# A 78-residue minibinder against a Sphingobium EthD domain protein

Target, an EthD domain-containing protein from Sphingobium sp. SA916: MYVSLAFLKRNPNLTQQEFMDYWINVHAPMCRRILQPFGCRRYTATFPVASSAQATEGLGLDAVVQLAFDTKEQMEEALASPDFGVEERRKSSAHVFDLTAMRDMVGREHDALL

Starting binder: HERYASDDEAIEDIVAEFRRRIRALRDKLRRWGDSDDEIASILRDYFEKGMAYAFRETDLSPEARERLRARMLAVLDE

The predicted pose of the binder on its target:
């Protein structure tokens, strides 16, 4: 499976709880509608567990967001879509994330449990 | 002990951080291919949200809040 990973810090104007609430209730529902036509198989956010030494706290991240697709071509089509670049999504992204600290990668996922 | 010694020190720090963020955000949006009009709209929205948090971070006087707002508006026009 092909995946796009975004390594995110929250907008410093938000508390951690405000960040999680906005992503879950506002940002993701909007983006899910945009992603649906491109065959996106997973759209997830992983938030650090504040009391766990195994969390991503050492990396200074507030979330890792994943988009997963069956093929590389589907992933590339989705990420290049004009709908993915619409002003509404960009305003939402600037509100919820620190875009200046955002990093990403695309890759292939291997599930070693199966 | 307070984080800032004066309202002026707090304003300068907030404005400097805001300027850095606006410049970086503008550059990213340009690389993504957004038009100048779209970028202006996105940065204005970002500014409006940033004002709400400036008041939560510090105990600014009413006069200092007006000065901060004016300074941040000027950054958008740079």

The target site includes a loop from Asn11 to Thr15 with nearby Glu18, a helical face bearing Glu87, Arg90, Lys91, Ala94 and His95, and a loop from Phe97 to Met102. The binder approaches with two helices and their connecting loop. All structures and binding outcomes here are computed; none has been measured. Each round changes the parent, meaning the best design so far.

## The middle of helix 2

Round 1 makes S41D, and predicted binding is reduced. The binder's Ser41 hydrogen-bonds to the target's Glu87 and Lys91, whereas the variant has no reliable pose. A second acid near Glu87, which already faces the binder's Glu38, may add too much repulsion.

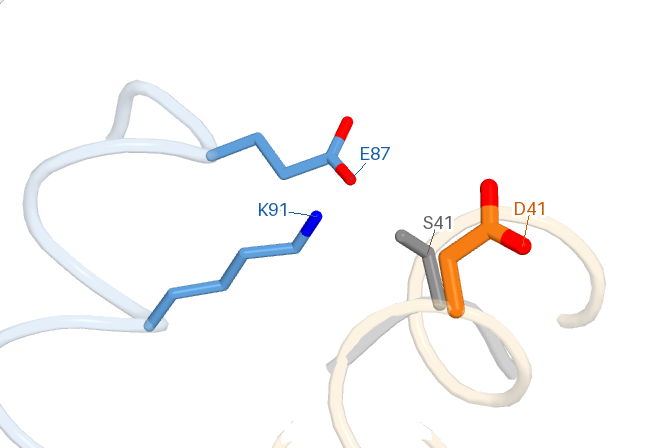
S41D near target Glu87 and Lys91, with the variant laid onto the parent's pose, the old side chain gray, the new one orange and target residues blue. Only one of the repeated predictions is pictured each time, with dashes for its possible hydrogen bonds; the text goes by what most predictions agree on, which may be fewer bonds.

Round 2 pairs L29D with S41W, and the model finds binding less likely. The binder's Leu29 only grazes the target's Arg90, while Ser41 has its two hydrogen bonds. No convincing complex emerges, so the effects of new charge and new bulk cannot be separated.

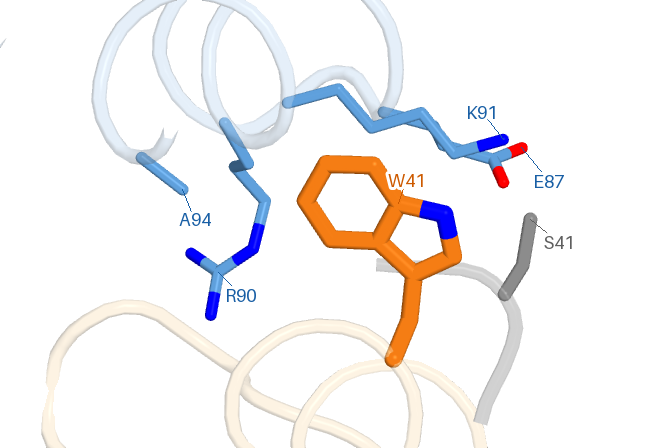
S41W with target Glu87, Arg90, Lys91 and Ala94.

## The two target loops and His95

Round 3 makes R21Y, and predicted binding is greatly improved. In helix 1, Arg21 rests on the target's Pro12 and forms a salt bridge with Asp98. Tyrosine hydrogen-bonds to Asp98 and packs against both it and Thr100. The ring plausibly supplies firmer packing while keeping a polar link, although the binder's Lys28 loses its hold on target Leu99. This becomes the parent.

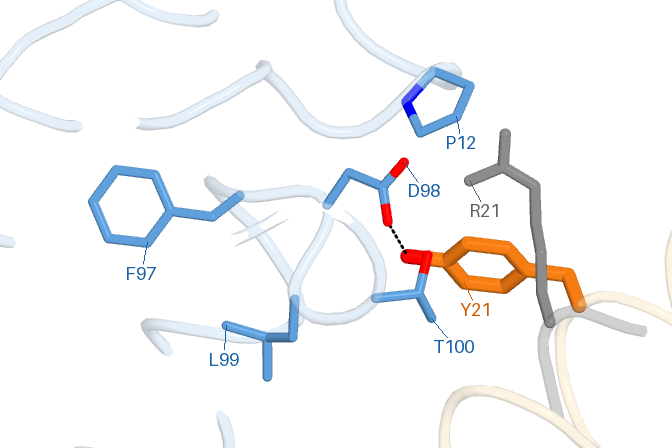
R21Y among target Pro12, Asp98, Leu99 and Thr100.

Round 4 combines K28V, K49L and Y53K, which are computed to be highly favorable. Val28 packs on the target's Thr100, where lysine only skimmed Leu99 and Met102. Leu49 extends the old lysine's contact with target His95 to Asn13 and Leu14. Lys53 gives up tyrosine's contacts with Leu14 and His95, keeps Asn13, and hydrogen-bonds to the Pro12 backbone. Better nonpolar packing may contribute, but no single change can be credited. All three carry forward.

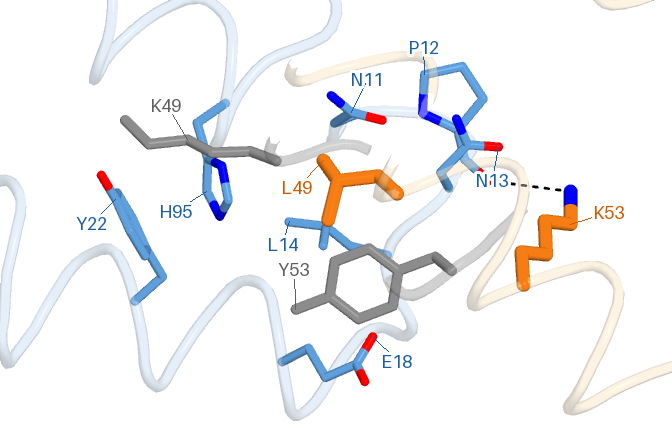
Y53K and K49L beside target Pro12, Asn13, Leu14 and His95.

Round 5 makes L49F, and predicted binding is sharply reduced. Phenylalanine keeps leucine's contacts with target Leu14 and His95 but loses Asn13. The rigid ring may fit poorly between loop and helix. The parent stays.

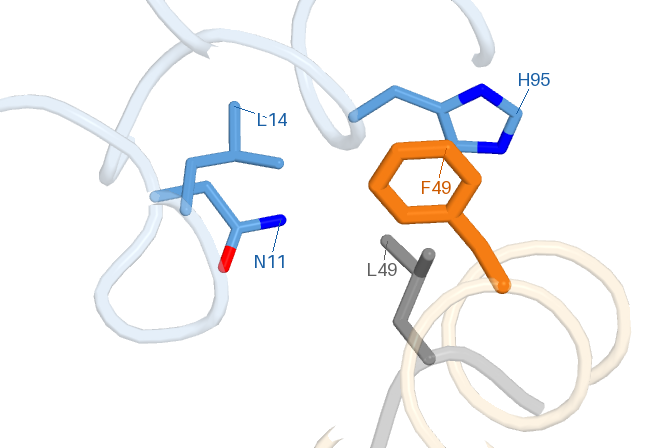
L49F near target Asn11, Leu14 and His95, with the old binder laid onto the new pose.

Round 6 pairs E38Q with L49N, giving a design much less likely to bind, by the model. Gln38 removes a charge close to the target's Glu87 but hardly reaches it. Asn49 merely brushes His95, giving up leucine's packing. That loss may outweigh any relief from repulsion, though neither change is isolated.

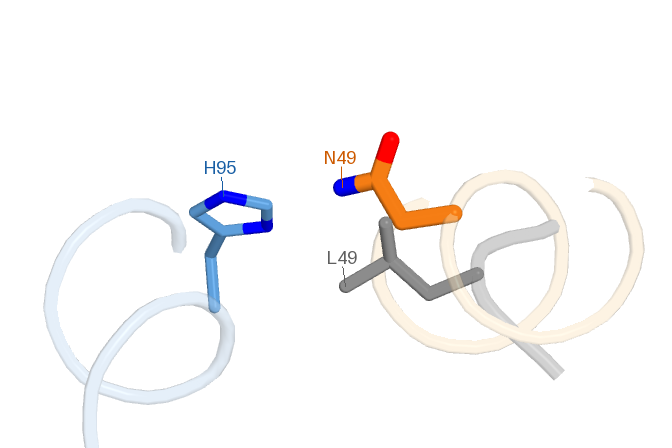
L49N near target His95, with the old binder laid onto the new pose.

## The target's helical face

Round 7 pairs E38L with S41D, and predicted binding is improved. Leu38 replaces the acid beside the target's Glu87 and packs along Glu87, Arg90 and Lys91, whose side chains offer nonpolar stems. Asp41 turns serine's hydrogen bond with Lys91 into a salt bridge. S41D was unfavorable in round 1, so removing Glu38 may be what accommodates it, although other positions have also changed. Both changes enter the parent.

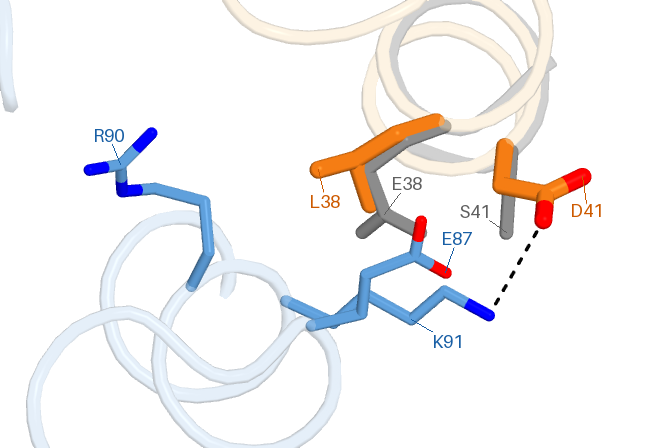
E38L and S41D against target Glu87, Arg90 and Lys91.

Round 8 makes D45T, which is computed to be strongly unfavorable. The binder's Asp45 both packs on and hydrogen-bonds to the target's His95; threonine keeps only the packing. The carboxylate appears to be a valuable partner for this histidine, and the parent retains it.

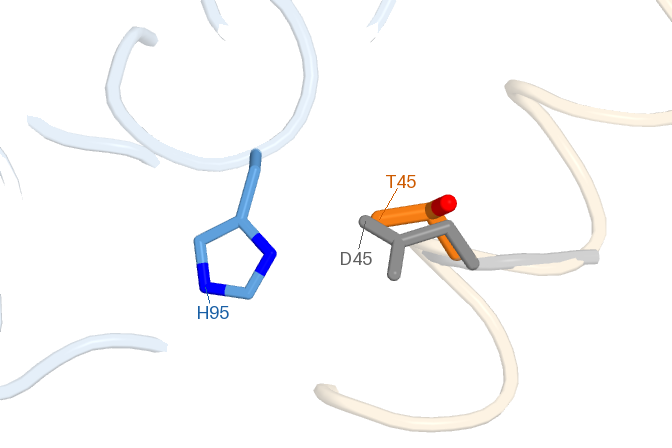
D45T beside target His95.

## Around Asn13 and the neighboring contacts

Round 9 combines Y21Q, Y46V and L49T, and predicted binding is essentially unchanged. Gln21 trades tyrosine's contacts with target Pro12, Asp98 and Thr100 for a hydrogen bond to Asn13. Val46 loses packing on Asn11 and Asn13 but keeps its backbone bond to Asn13. Thr49 leaves His95, still packs on Asn13 and Leu14, and hydrogen-bonds to both asparagines. New polar links may offset lost packing. The parent stays.

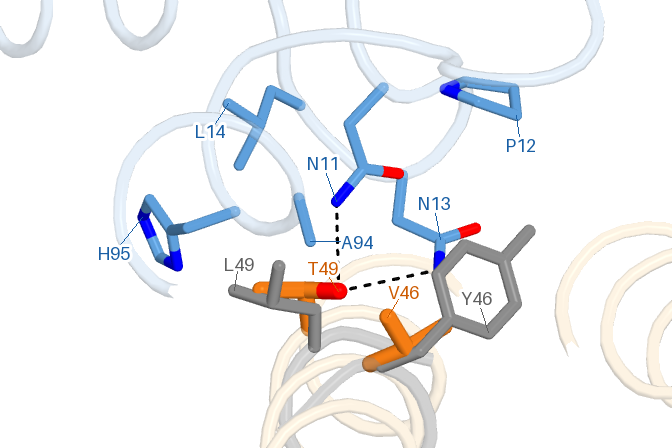
L49T and Y46V near target Asn11, Asn13, Leu14 and His95.

Round 10 brings L25N, D34Q and L49W, and the model finds binding far less likely. In the parent, Leu25 packs on the target's Leu99, Asp34 forms a salt bridge with Arg90, and Leu49 sits against Asn13, Leu14 and His95. The variant cannot be placed with confidence, and any of the three changes could be responsible.

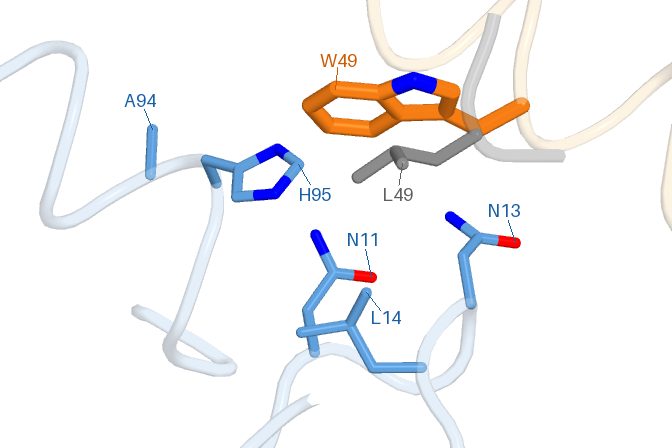
L49W with target Asn11, Asn13, Leu14 and His95.

Round 11 makes R56A, leaving predicted binding about the same. The binder's Arg56 bonds to the target's Asn13 backbone and forms a salt bridge with Glu18; alanine makes no lasting contact. These links at the interface's edge seem dispensable, but with no gain, Arg56 stays.

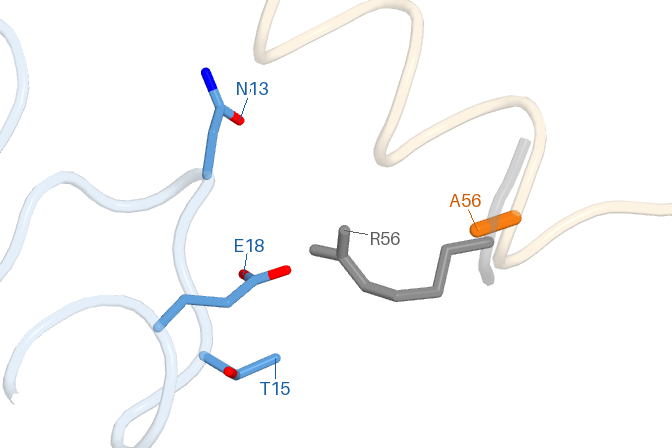
R56A near target Asn13, Thr15 and Glu18.

Round 12 makes Y46M, which is computed to be roughly neutral. Methionine packs on the target's Ala94 in place of tyrosine's contacts with Asn11 and Asn13. The binder's Tyr21 also loses Asp98 and Thr100, so the contacts do not readily explain the tie. Tyr46 stays.

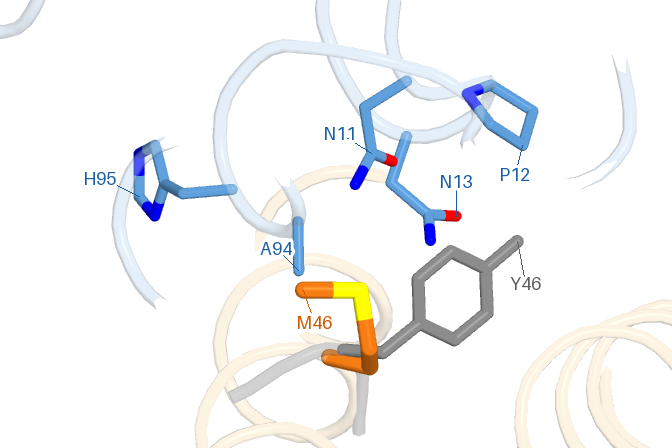
Y46M among target Asn11, Asn13, Ala94 and His95.

Round 13 makes L49Q, and predicted binding holds about level. Glutamine loses the target's Leu14 but still packs on Asn13 and His95, adding hydrogen bonds to Asn11 and His95, including the latter's backbone. A polar residue apparently serves here if it spans the gap and finds partners. Leu49 is kept.

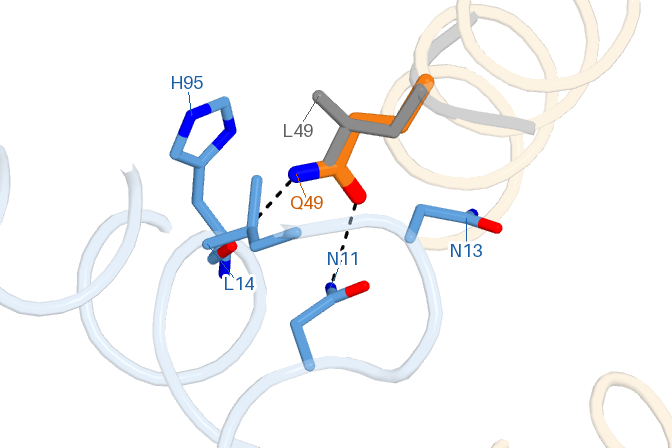
L49Q among target Asn11, Asn13, Leu14 and His95.

## Along helix 2 and across to helix 1

Round 14 makes L38F, and the design is about as likely to bind, by the model. Phenylalanine covers the same target residues as leucine: Glu87, Arg90 and Lys91. This spot seems to accept either nonpolar shape, and the parent is retained.

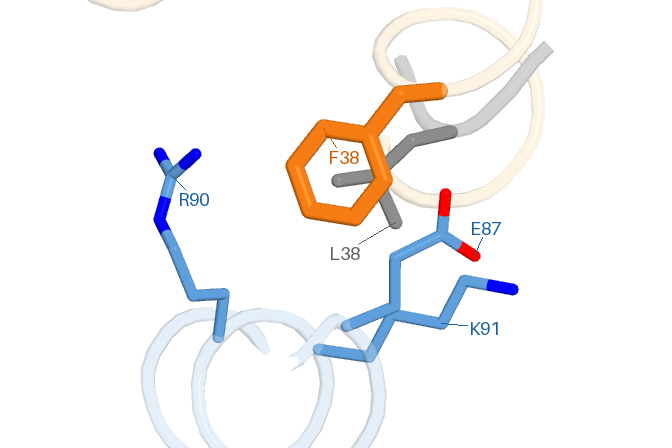
L38F against target Glu87, Arg90 and Lys91.

Round 15 combines Y46L, K53P and R56Q, and predicted binding is greatly reduced. Leu46 shifts from the target's Asn11 and Asn13 to Ala94, while positions 53 and 56 lose their steady contacts, including backbone bonds to Pro12 and Asn13. Since single changes at 46 and 56 were tolerated, helix disruption by proline is a plausible cause, as is releasing the loop at three points together.

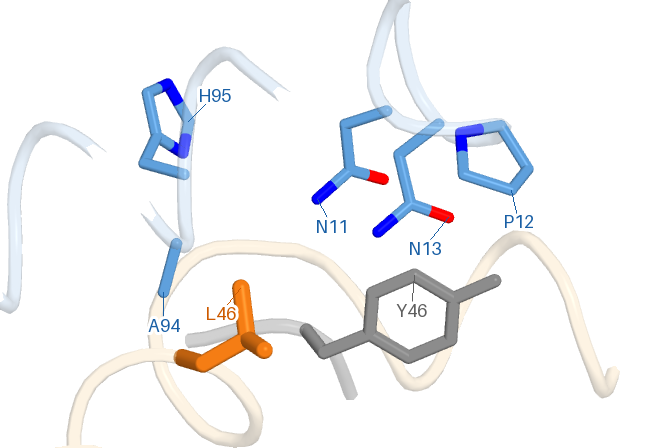
Y46L near target Asn11, Asn13, Ala94 and His95.

Round 16 pairs L29E with D45M, and the result is computed to be very unfavorable. Position 29 remains marginal to the interface, though a charge there could disturb the binder's own fold. Met45 packs on the target's Lys91, Ala94 and His95 but lacks aspartate's hydrogen bond to His95. This echoes round 8, without isolating the cause.

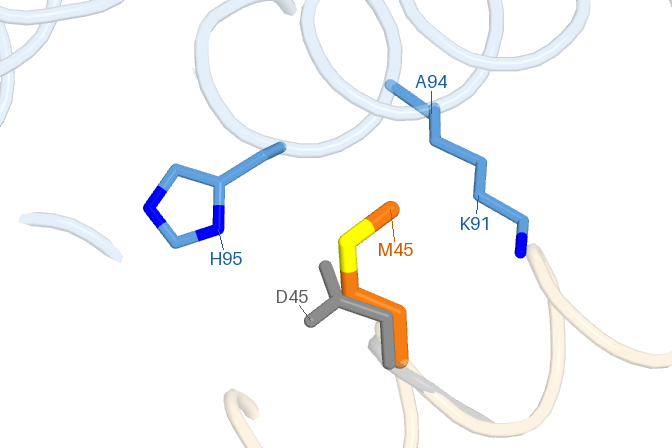
D45M against target Lys91, Ala94 and His95.

Round 17 pairs Y21L with D45N, and predicted binding is reduced. Leu21 keeps the target's Pro12 but loses Asp98 and Thr100. Asn45 preserves the hydrogen bond to His95, without aspartate's charge or packing. Either loss could matter, and the parent stays.

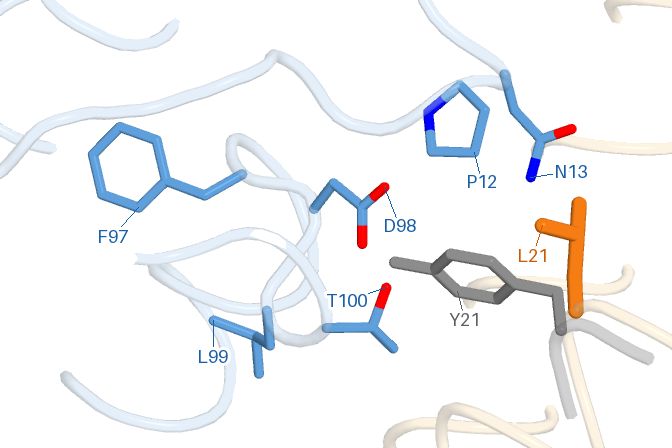
Y21L near target Pro12, Asp98 and Thr100.

## What the target wants from a binder

The best design is the parent from round 7, carrying R21Y, K28V, E38L, S41D, K49L and Y53K. It has a confidently modelled interface, and predicted binding is greatly improved over the start.

Final binder: HERYASDDEAIEDIVAEFRRYIRALRDVLRRWGDSDDLIADILRDYFELGMAKAFRETDLSPEARERLRARMLAVLDE

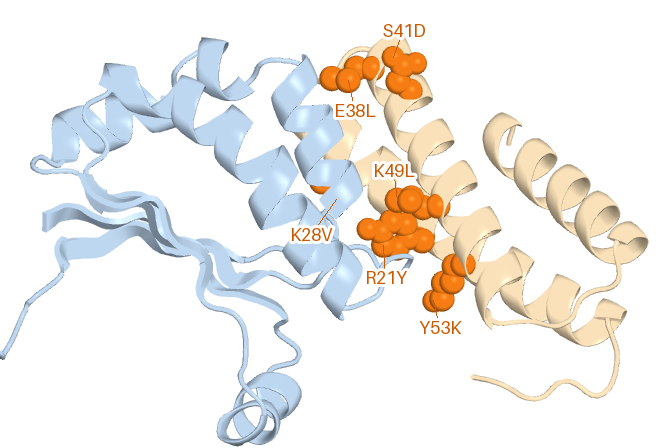
The final complex, with the target pale blue, the binder pale orange and side chains that differ from the start as orange spheres.

On binder helix 1, the predictions favor tyrosine at 21 for packing and hydrogen bonding at target Asp98. Binder Ala24, Leu25, Val28 and Trp32 provide nonpolar cover for target Leu99, Thr100 and Met102, while binder Asp34 and Ile42 engage target Arg90; none of these six was tested alone.

On helix 2, the predictions favor leucine or phenylalanine at 38 together with aspartate at 41 for the target's Lys91, and aspartate at 45 for its His95. Position 49 suits leucine or a hydrogen-bonding glutamine between target Asn13 and His95. Binder Lys53 reaches the target's Pro12 backbone, while 46 and 56 each allow some freedom.

The predictions argue against crowding acids near target Glu87, replacing binder Asp45, placing aromatic rings at 49, or combining proline at 53 with the loss of neighboring loop contacts.